# Side-chain swaps in a minibinder against a phage gp6-like head-tail connector protein

The surface that the binder covered on its target, a phage gp6-like head-tail connector protein, was mostly helical, with hydrophobic side chains at its center and charged ones around the rim. The 84-residue minibinder met it with its first and third helices. Every structure and every effect on binding described here was computed by a predictive model, not measured.

Target sequence: MSAINLEDAKAFLDVIHEADDGKLQILLDAAEDEALQFIDAPYPYIPDSEPVSEPALPASFVMGVLLLLQANYQATPDDARKLRDAAEIKLMPFRCGLGV

Starting binder sequence: SFKEEMANLAQIFRAFLIVEADDDDDDDDDDADEIIRKFQEAAANIERRAEDALKKGDISAKTARKLLRRVSRLTKLFLMALRN

Co-folded model of the target and the binder:
Amino acid sequence: MSAINLEDAKAFLDVIHEADDGKLQILLDAAEDEALQFIDAPYPYIPDSEPVSEPALPASFVMGVLLLLQANYQATPDDARKLRDAAEIKLMPFRCGLGV
Amino acid sequence: SFKEEMANLAQIFRAFLIVEADDDDDDDDDDADEIIRKFQEAAANIERRAEDALKKGDISAKTARKLLRRVSRLTKLFLMALRN
Repeated sequence: MSAINLEDAKAFLDVIHEADDGKLQILLDAAEDEALQFIDAPYPYIPDSEPVSEPALPASFVMGVLLLLQANYQATPDDARKLRDAAEIKLMPFRCGLGV
Repeated sequence: SFKEEMANLAQIFRAFLIVEADDDDDDDDDDADEIIRKFQEAAANIERRAEDALKKGDISAKTARKLLRRVSRLTKLFLMALRN
């Protein structure tokens, strides 16, 4: 399941065509799954977020997922390692000490 | 081309996220500030050039709206990252 808008992900990756939409959706879902596995927790929706009509995700979580997506979609092996390291830093706050 | 300029804008943003998150690099905040300025300048340049190309008839209004909408989406993501 993807909580992140595919059009926002496409903008992040600079994908302007529709030819890869199926592939990108799969990779986005995988990136969200990787992020959830890393934090070992459900989606960290903001319980009292300003957009009440639609649950919001923290910016750091969104950026972490998008970095993982980039690592899987277009990065070289060396760049992918940098992107995954950055993604873990962005996701780390959701992983530890916040289970209360 | 606009395709290349949009790719450059997205790359600047992705570079910002890497620099912001890099703990084992002793780069200071000046690198992040420079990337922020580069993003802002690149976005403004794309917007200006899209508007100029539309006025000249080099691109359609539909194409111009698509370009500006993509710039707006990427800017939204960038502003989210800055508030982090």

Each candidate was made by swapping binder residues in the best design so far, and was then compared with that design.

## 1. L17Q

Leu17, on the binder's first helix, lay against the target's Phe12, Met63 and Leu67. The predicted outcome of L17Q for engagement of the target was a loss, and the swap was dropped. The candidate could not be placed reliably on the target. Glutamine's amide probably found no hydrogen-bond partner in this hydrophobic patch to compensate for the water it would have to shed.

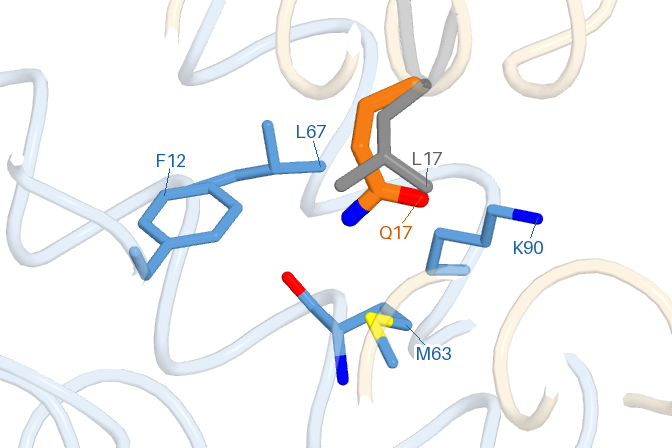
L17Q with the target's Phe12, Met63 and Leu67, showing the old side chain in gray, the new one in orange and target residues in blue. The close-ups each come from a single predicted structure, whose polar contacts are dashed; the text goes by what most predictions agree on, which may be fewer bonds.

## 2. R14N

The binder's Arg14, on the same helix, rested on the target's Phe12 and Gln70, and hydrogen-bonded to Gln70 and the Phe12 backbone. The computed binding outlook for R14N was likely negative, so arginine stayed. No dependable pose emerged. Asparagine, though polar, was presumably too short to span the same partners.

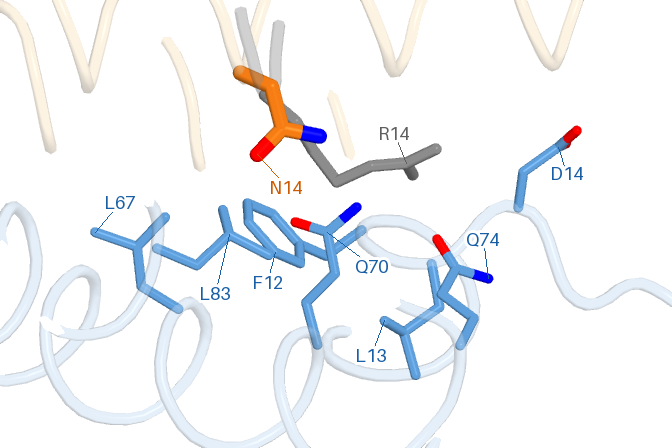
R14N with the target's Phe12, Leu67 and Gln70.

## 3. M6R

Met6, early in the binder's first helix, only grazed the target's Asp14. Predicted binding strength for M6R seemed higher than for the starting design, and it became the best design so far. Arg6 formed a salt bridge with the target's Asp14 and lay against Ile16, while the binder's Arg70 gained contact with the target's Ala11. Arginine probably suited this loop because it offered a charged tip for the carboxylate and a long stem for the hydrophobic neighbor.

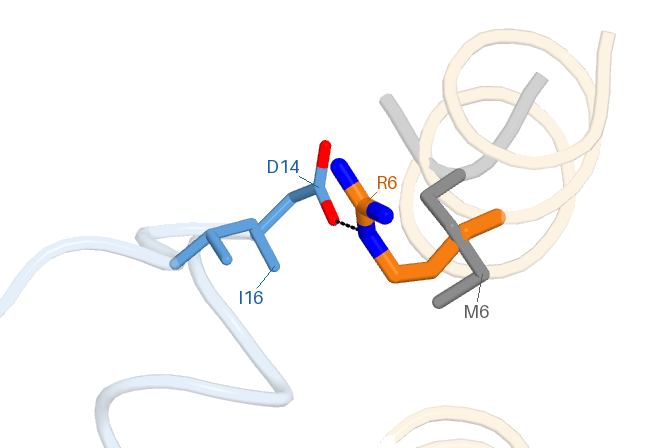
M6R with the target's Asp14 and Ile16.

## 4. R70T and T75I

Both swaps fell on the binder's third helix. Arg70 touched the target's Ala11 and hydrogen-bonded to the Val15 backbone, whereas Thr75 had no lasting contact. This form was predicted to grip the target more tightly, and both swaps were kept. Thr70 gave up the hydrogen bond but nestled against the target's Ala11 and Ile16, and the binder's Arg73 also reached Ala11. Ile75 stayed off the interface. A compact side chain may have fitted better at position 70, although the swaps were never tested apart.

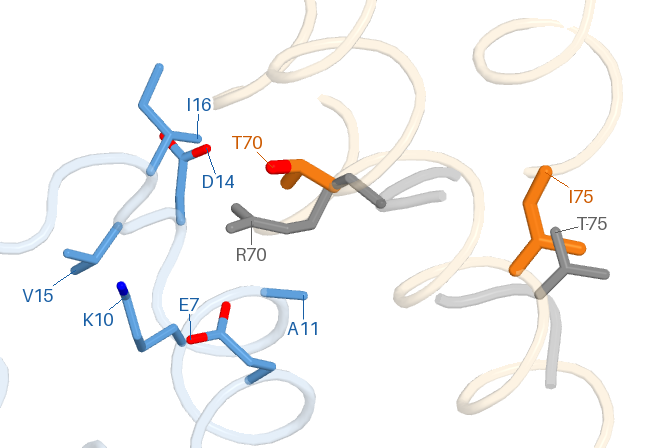
R70T and T75I with the target's Ala11, Val15 and Ile16.

## 5. A32L and K76R

Ala32, on the binder's second helix, made no steady contact with the target. Neither did Lys76, on the third, although it had paired with the target's Asp8 in the starting design. The candidate was predicted to be a stronger binder than the best design so far, and took its place. Arg76 restored the salt bridge to Asp8, perhaps because its broad guanidinium group engaged the carboxylate more readily. Leu32 did not touch the target, but an indirect contribution could not be excluded.

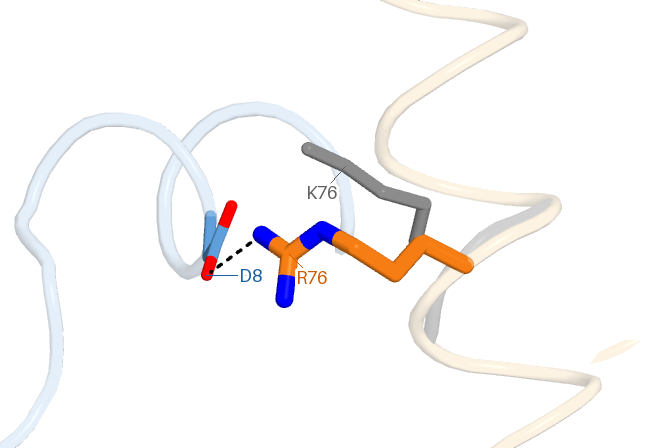
K76R with the target's Asp8.

## 6. L17R and A21V

The binder's Leu17 sat on the target's Phe12, Met63 and Leu67, and Ala21, a turn further along, met the target's Ala86 and Ile89. In the prediction, this form performed far worse than the best design so far and was set aside. Its position on the target was uncertain. Burying a charge in the hydrophobic patch was a likely cause, in keeping with L17Q, though the branched valine may also have crowded its neighbors.

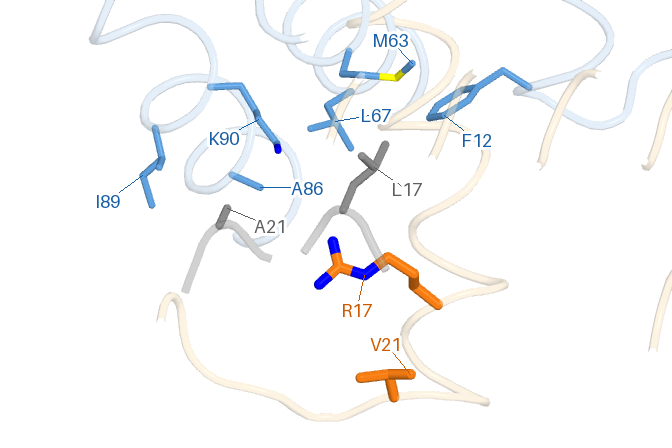
L17R and A21V with the target's Phe12, Met63, Leu67, Ala86 and Ile89.

## 7. R6E and A7M

The binder's Arg6 touched the target's Asp14 and Ile16 and formed a salt bridge with the former. Its neighbor Ala7 only brushed Asp14. The modelled outcome of R6E with A7M was a large loss of engagement, and neither was retained. No convincing complex was obtained. Glutamate would have turned an attraction to Asp14 into a repulsion, but the effect of the bulkier methionine could not be separated from this.

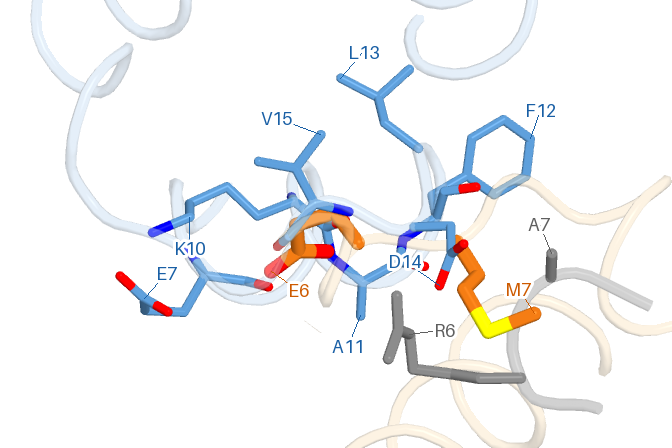
R6E and A7M with the target's Ala11, Phe12 and Asp14.

## 8. A7I and E20K

The binder's Ala7 lay just within reach of the target's Asp14, and Glu20, near the other end of the first helix, formed a salt bridge with the target's Lys90. The predicted binding outlook for the pair was strongly negative, and it was discarded. The candidate had no well-defined binding mode. Setting lysine opposite lysine was a plausible cause, with isoleucine possibly adding to the cost.

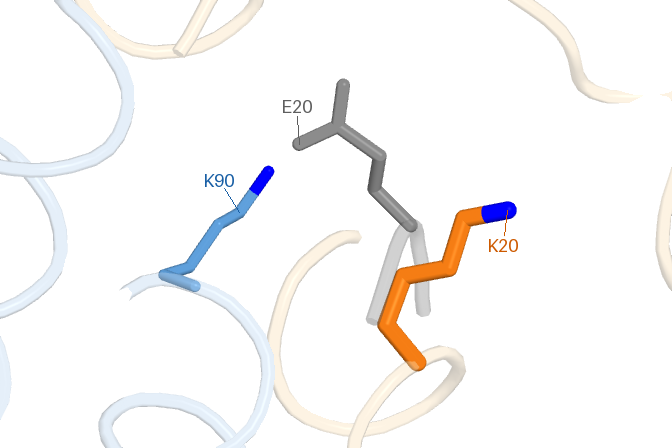
E20K with the target's Lys90.

## 9. L17K and L74I

The binder's Leu17 covered the target's Phe12, Met63 and Leu67, while Leu74, on the third helix, touched the target's Ala11. Computed binding strength seemed far lower than for the best design so far, which stood. Once more, a candidate with a polar side chain at position 17 could not be placed with confidence. Lysine was therefore the likelier culprit, although isoleucine, branched close to the backbone, might also have disturbed the packing.

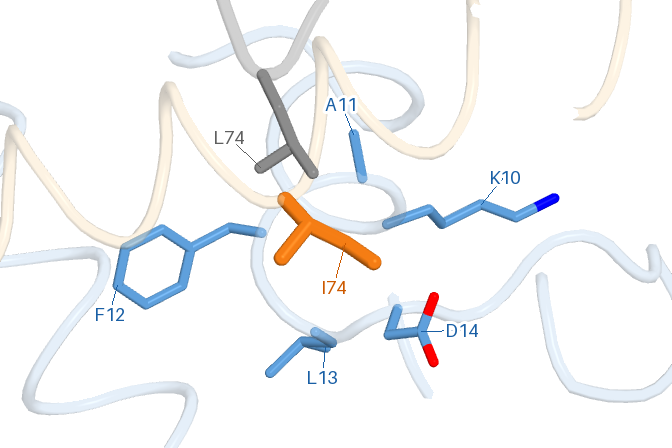
L74I with the target's Ala11 and Phe12.

## 10. E20Q and L77F

The binder's Glu20 paired with the target's Lys90, and Leu77, on the third helix, lay against the target's Asp8 and Leu66. This form was expected to grip the target much less tightly and was not carried forward. No reliable pose was found. Glutamine removed a favorable charge, and the rigid phenyl ring may have fitted poorly in the space that leucine had filled.

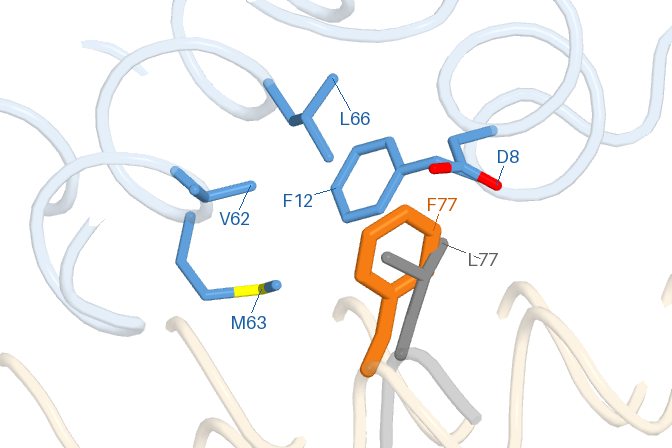
L77F with the target's Asp8, Phe12, Met63 and Leu66.

## 11. I18L

Ile18, on the binder's first helix, rested on the target's Leu83. I18L was predicted to be about as effective a binder as the best design so far, which remained unchanged. Leu18 kept the contact with Leu83, while the binder's Arg6 lost its packing against the target's Asp14. The site appeared to accept either shape of medium-sized aliphatic side chain.

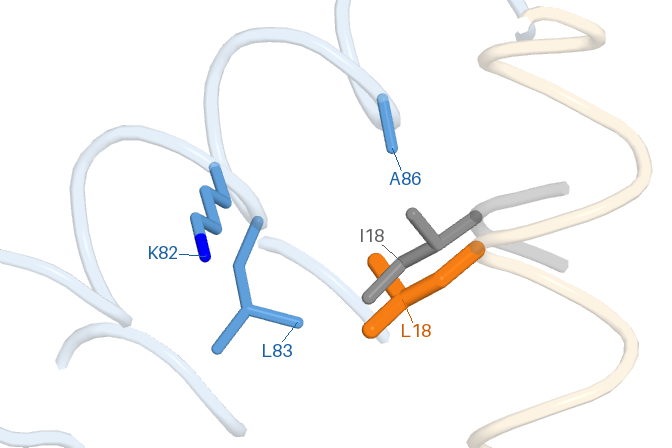
I18L with the target's Lys82, Leu83 and Ala86.

## 12. R14I, R76N and L77H

The binder's Arg14 hydrogen-bonded to the target's Gln70 and Phe12 backbone, Arg76 paired with the target's Asp8, and Leu77 touched Asp8 and Leu66. The triple swap was predicted to perform far worse than the best design so far and was rejected. Its placement was unresolved. Isoleucine could not make side-chain hydrogen bonds, asparagine could not form a salt bridge, and histidine brought a polar ring to a largely hydrophobic site. Any of these could have contributed.

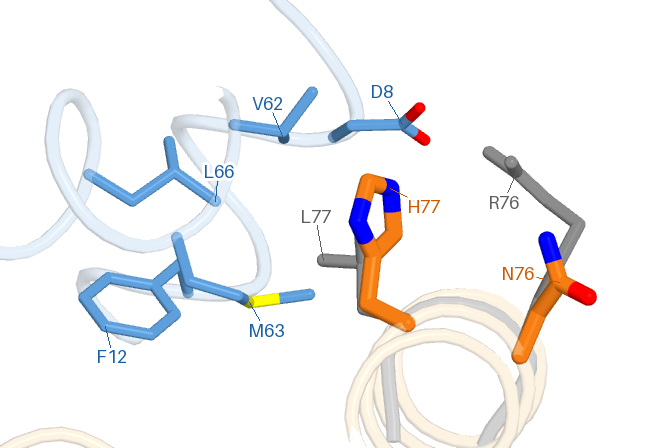
L77H and R76N with the target's Asp8, Met63 and Leu66.

## 13. F13Y, E20L and L77A

Phe13, on the binder's first helix, lay on the target's Phe12 and Met63. The binder's Glu20 paired with the target's Lys90, and Leu77 met the target's Asp8 and Leu66. The computed outcome for engagement of the target was a large loss, and all three swaps were dropped. No trustworthy pose resulted. An added hydroxyl in the hydrophobic center, a missing salt bridge and a cavity left by alanine were all possible causes.

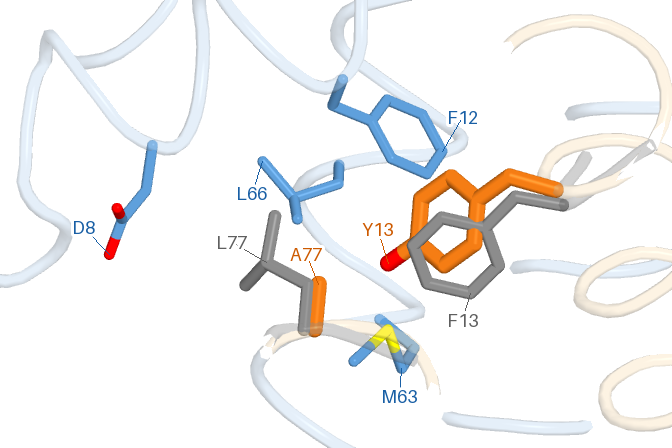
L77A and F13Y with the target's Asp8, Phe12, Met63 and Leu66.

## 14. A21W and A81V

The binder's Ala21 faced the target's Ala86 and Ile89, and Ala81, at the end of the third helix, touched the target's Met63. The modelled binding outlook was strongly negative, so both alanines stayed. The candidate did not settle into a credible complex. Where alanine already reached the target, a larger side chain, particularly tryptophan, could have held the helices apart.

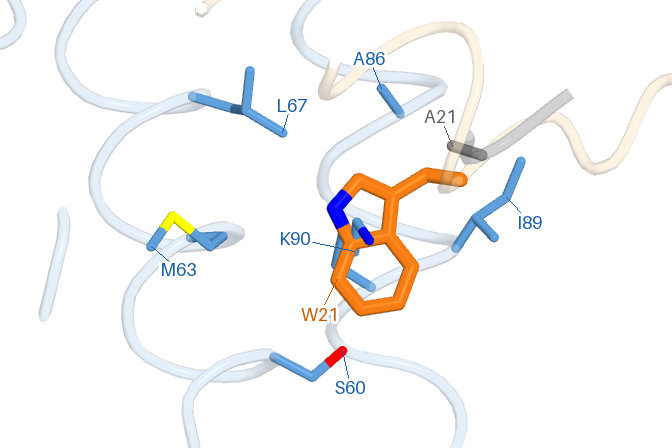
A21W with the target's Ala86, Ile89 and Lys90.

## 15. A7Q and A81Y

The binder's Ala7 made glancing contact with the target's Asp14, and Ala81 sat on the target's Met63. Predicted binding strength seemed far lower than for the best design so far, and the pair was discarded. Gln7 still only grazed Asp14. Tyr81 touched the target's Ala59, Met63 and Lys90 and hydrogen-bonded to Lys90. However, the binder's Leu74, Leu77 and Met80 lost their contacts with the target's Ala11, Leu66 and Met63, respectively. The ring may have levered the third helix away, gaining local contacts at the expense of broader packing, though neither swap was tested alone.

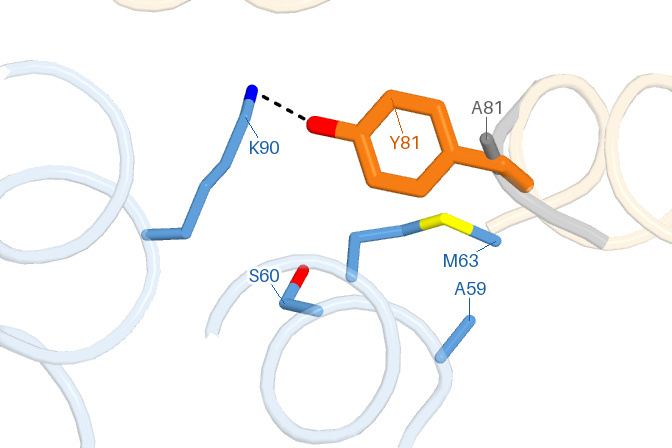
A81Y with the target's Ala59, Met63 and Lys90.

## 16. A7T, R73W and L74I

The binder's Ala7 skimmed the target's Asp14. On the third helix, Arg73 lay against the target's Glu7 and Ala11 and formed a salt bridge with Asp8, while Leu74 also touched Ala11. This form was predicted to grip the target much less tightly and was not kept. Its pose was indeterminate. Replacing a positive charge with a bulky ring beside acidic residues seemed unfavorable, but the other swaps had also appeared only at positions or in combinations associated with losses.

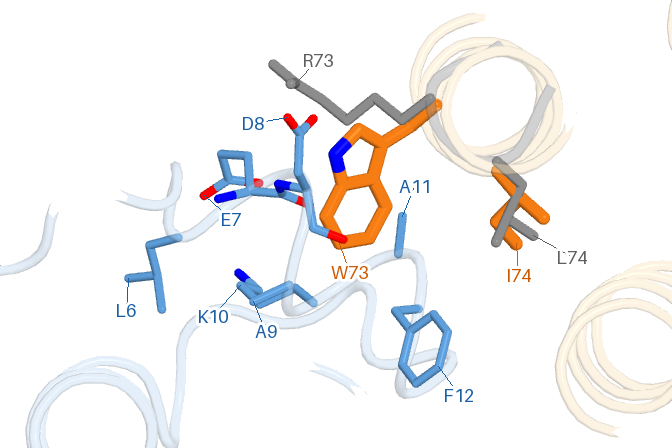
R73W and L74I with the target's Glu7, Asp8 and Ala11.

## 17. A10S, D30R and R69D

Ala10, on the binder's first helix, lightly touched the target's Ala11, Phe12 and Asp14. Asp30 and Arg69, on its second and third helices, had no persistent contact. The candidate was computed to be a stronger binder and became the best design so far. Ser10 hydrogen-bonded to the backbone of the target's Phe12, while Arg30 and Asp69 stayed clear of the target. A small hydroxyl plausibly added a polar contact without crowding, although the two charge reversals might have helped indirectly.

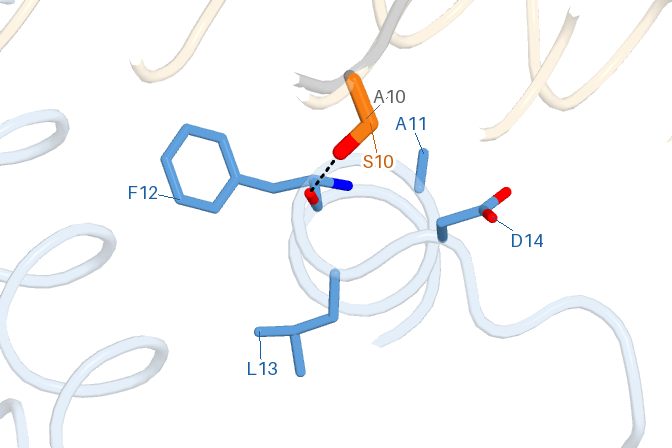
A10S with the target's Ala11, Phe12 and Asp14.

## 18. I18L and E20Q

The binder's Ile18 touched the target's Leu83, and Glu20 formed its salt bridge with the target's Lys90. This form was predicted to perform worse than the best design so far and was dropped. Leu18 still met Leu83, and Gln20 made a hydrogen bond to Lys90 in place of the salt bridge. The binder's Arg14 exchanged its hydrogen bond to the target's Gln70 for one to the Phe12 backbone, and Met80 lost contact with the target's Met63. Since I18L alone had been roughly neutral in an earlier design, the missing charge was the likelier cause.

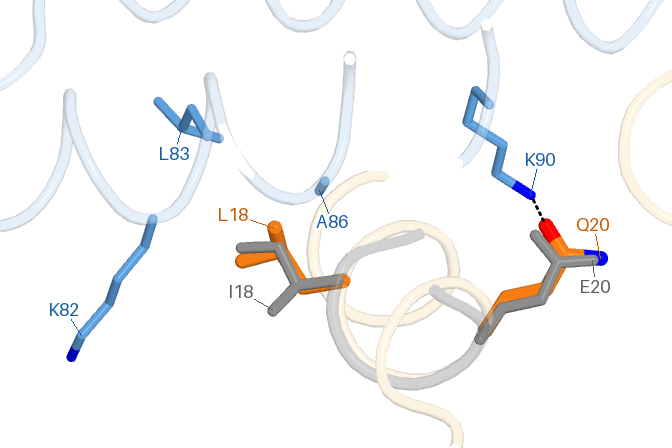
I18L and E20Q with the target's Leu83 and Lys90.

## 19. F13L and A15T

The binder's Phe13 spanned the target's Phe12 and Met63, whereas Ala15, on the same helix, had no steady contact. The predicted outcome for engagement of the target was a loss, and neither swap was kept. Leu13 reached only Phe12, and Thr15 stayed off the interface. The binder's Leu77 shifted from the target's Leu66 to Phe12, and Arg14 gained a hydrogen bond to the Phe12 backbone. Leucine probably filled the site less completely than the aromatic ring, though threonine might also have unsettled the helix.

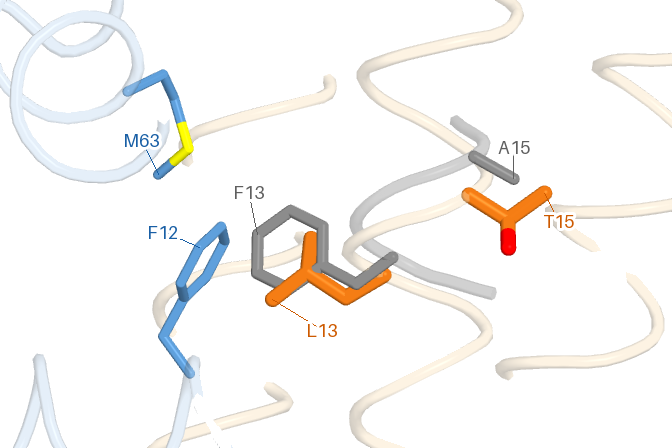
F13L and A15T with the target's Phe12 and Met63.

## The best design and what the target favored

Candidate 17 was the best design overall. It carried M6R, A10S, D30R, A32L, R69D, R70T, T75I and K76R, had a confidently modelled interface, and was predicted to bind far better than the starting design.

Final binder sequence: SFKEERANLSQIFRAFLIVEADDDDDDDDRDLDEIIRKFQEAAANIERRAEDALKKGDISAKTARKLLDTVSRLIRLFLMALRN

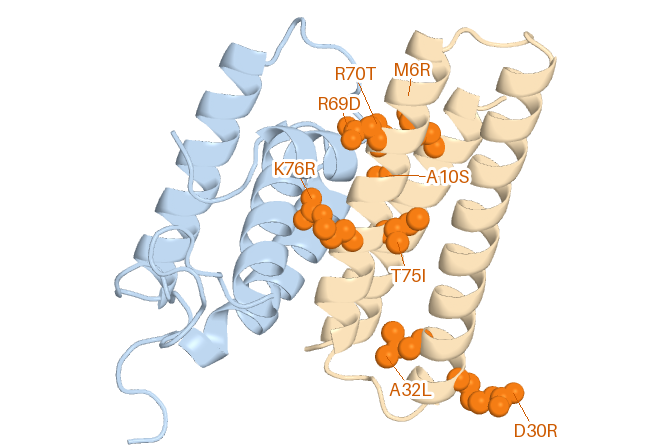
The whole final complex, with the target in pale blue, the binder in pale orange and the side chains that differ from the start as orange spheres.

The predictions favored a closely fitted hydrophobic center. The binder's Phe13 and Leu17 covered the target's Phe12 and Met63, while Leu77 and Met80 extended the packing to the target's Leu66, Val62 and Ala59. Either isoleucine or leucine served at binder position 18, against the target's Leu83. Alanine was preferred at positions 21 and 81, although larger residues there were tried only alongside other swaps.

At the rim, the predictions favored complementary charges: binder arginines at position 6 for the target's Asp14 and at 73 and 76 for its Asp8, and glutamate at 20 for its Lys90. The long Arg14 reached the target's Gln70. The small Ser10 and Thr70, both introduced with other swaps, suited the target's Phe12 backbone and its Ala11 and Ile16, respectively.

The changes to avoid, on these predictions, were polar or charged side chains at binder position 17, a shorter one at 14, and removal or reversal of the paired charges. With less certainty, the same held for replacing Phe13, Leu74 or Leu77, and for adding bulk at positions 7, 21 and 81.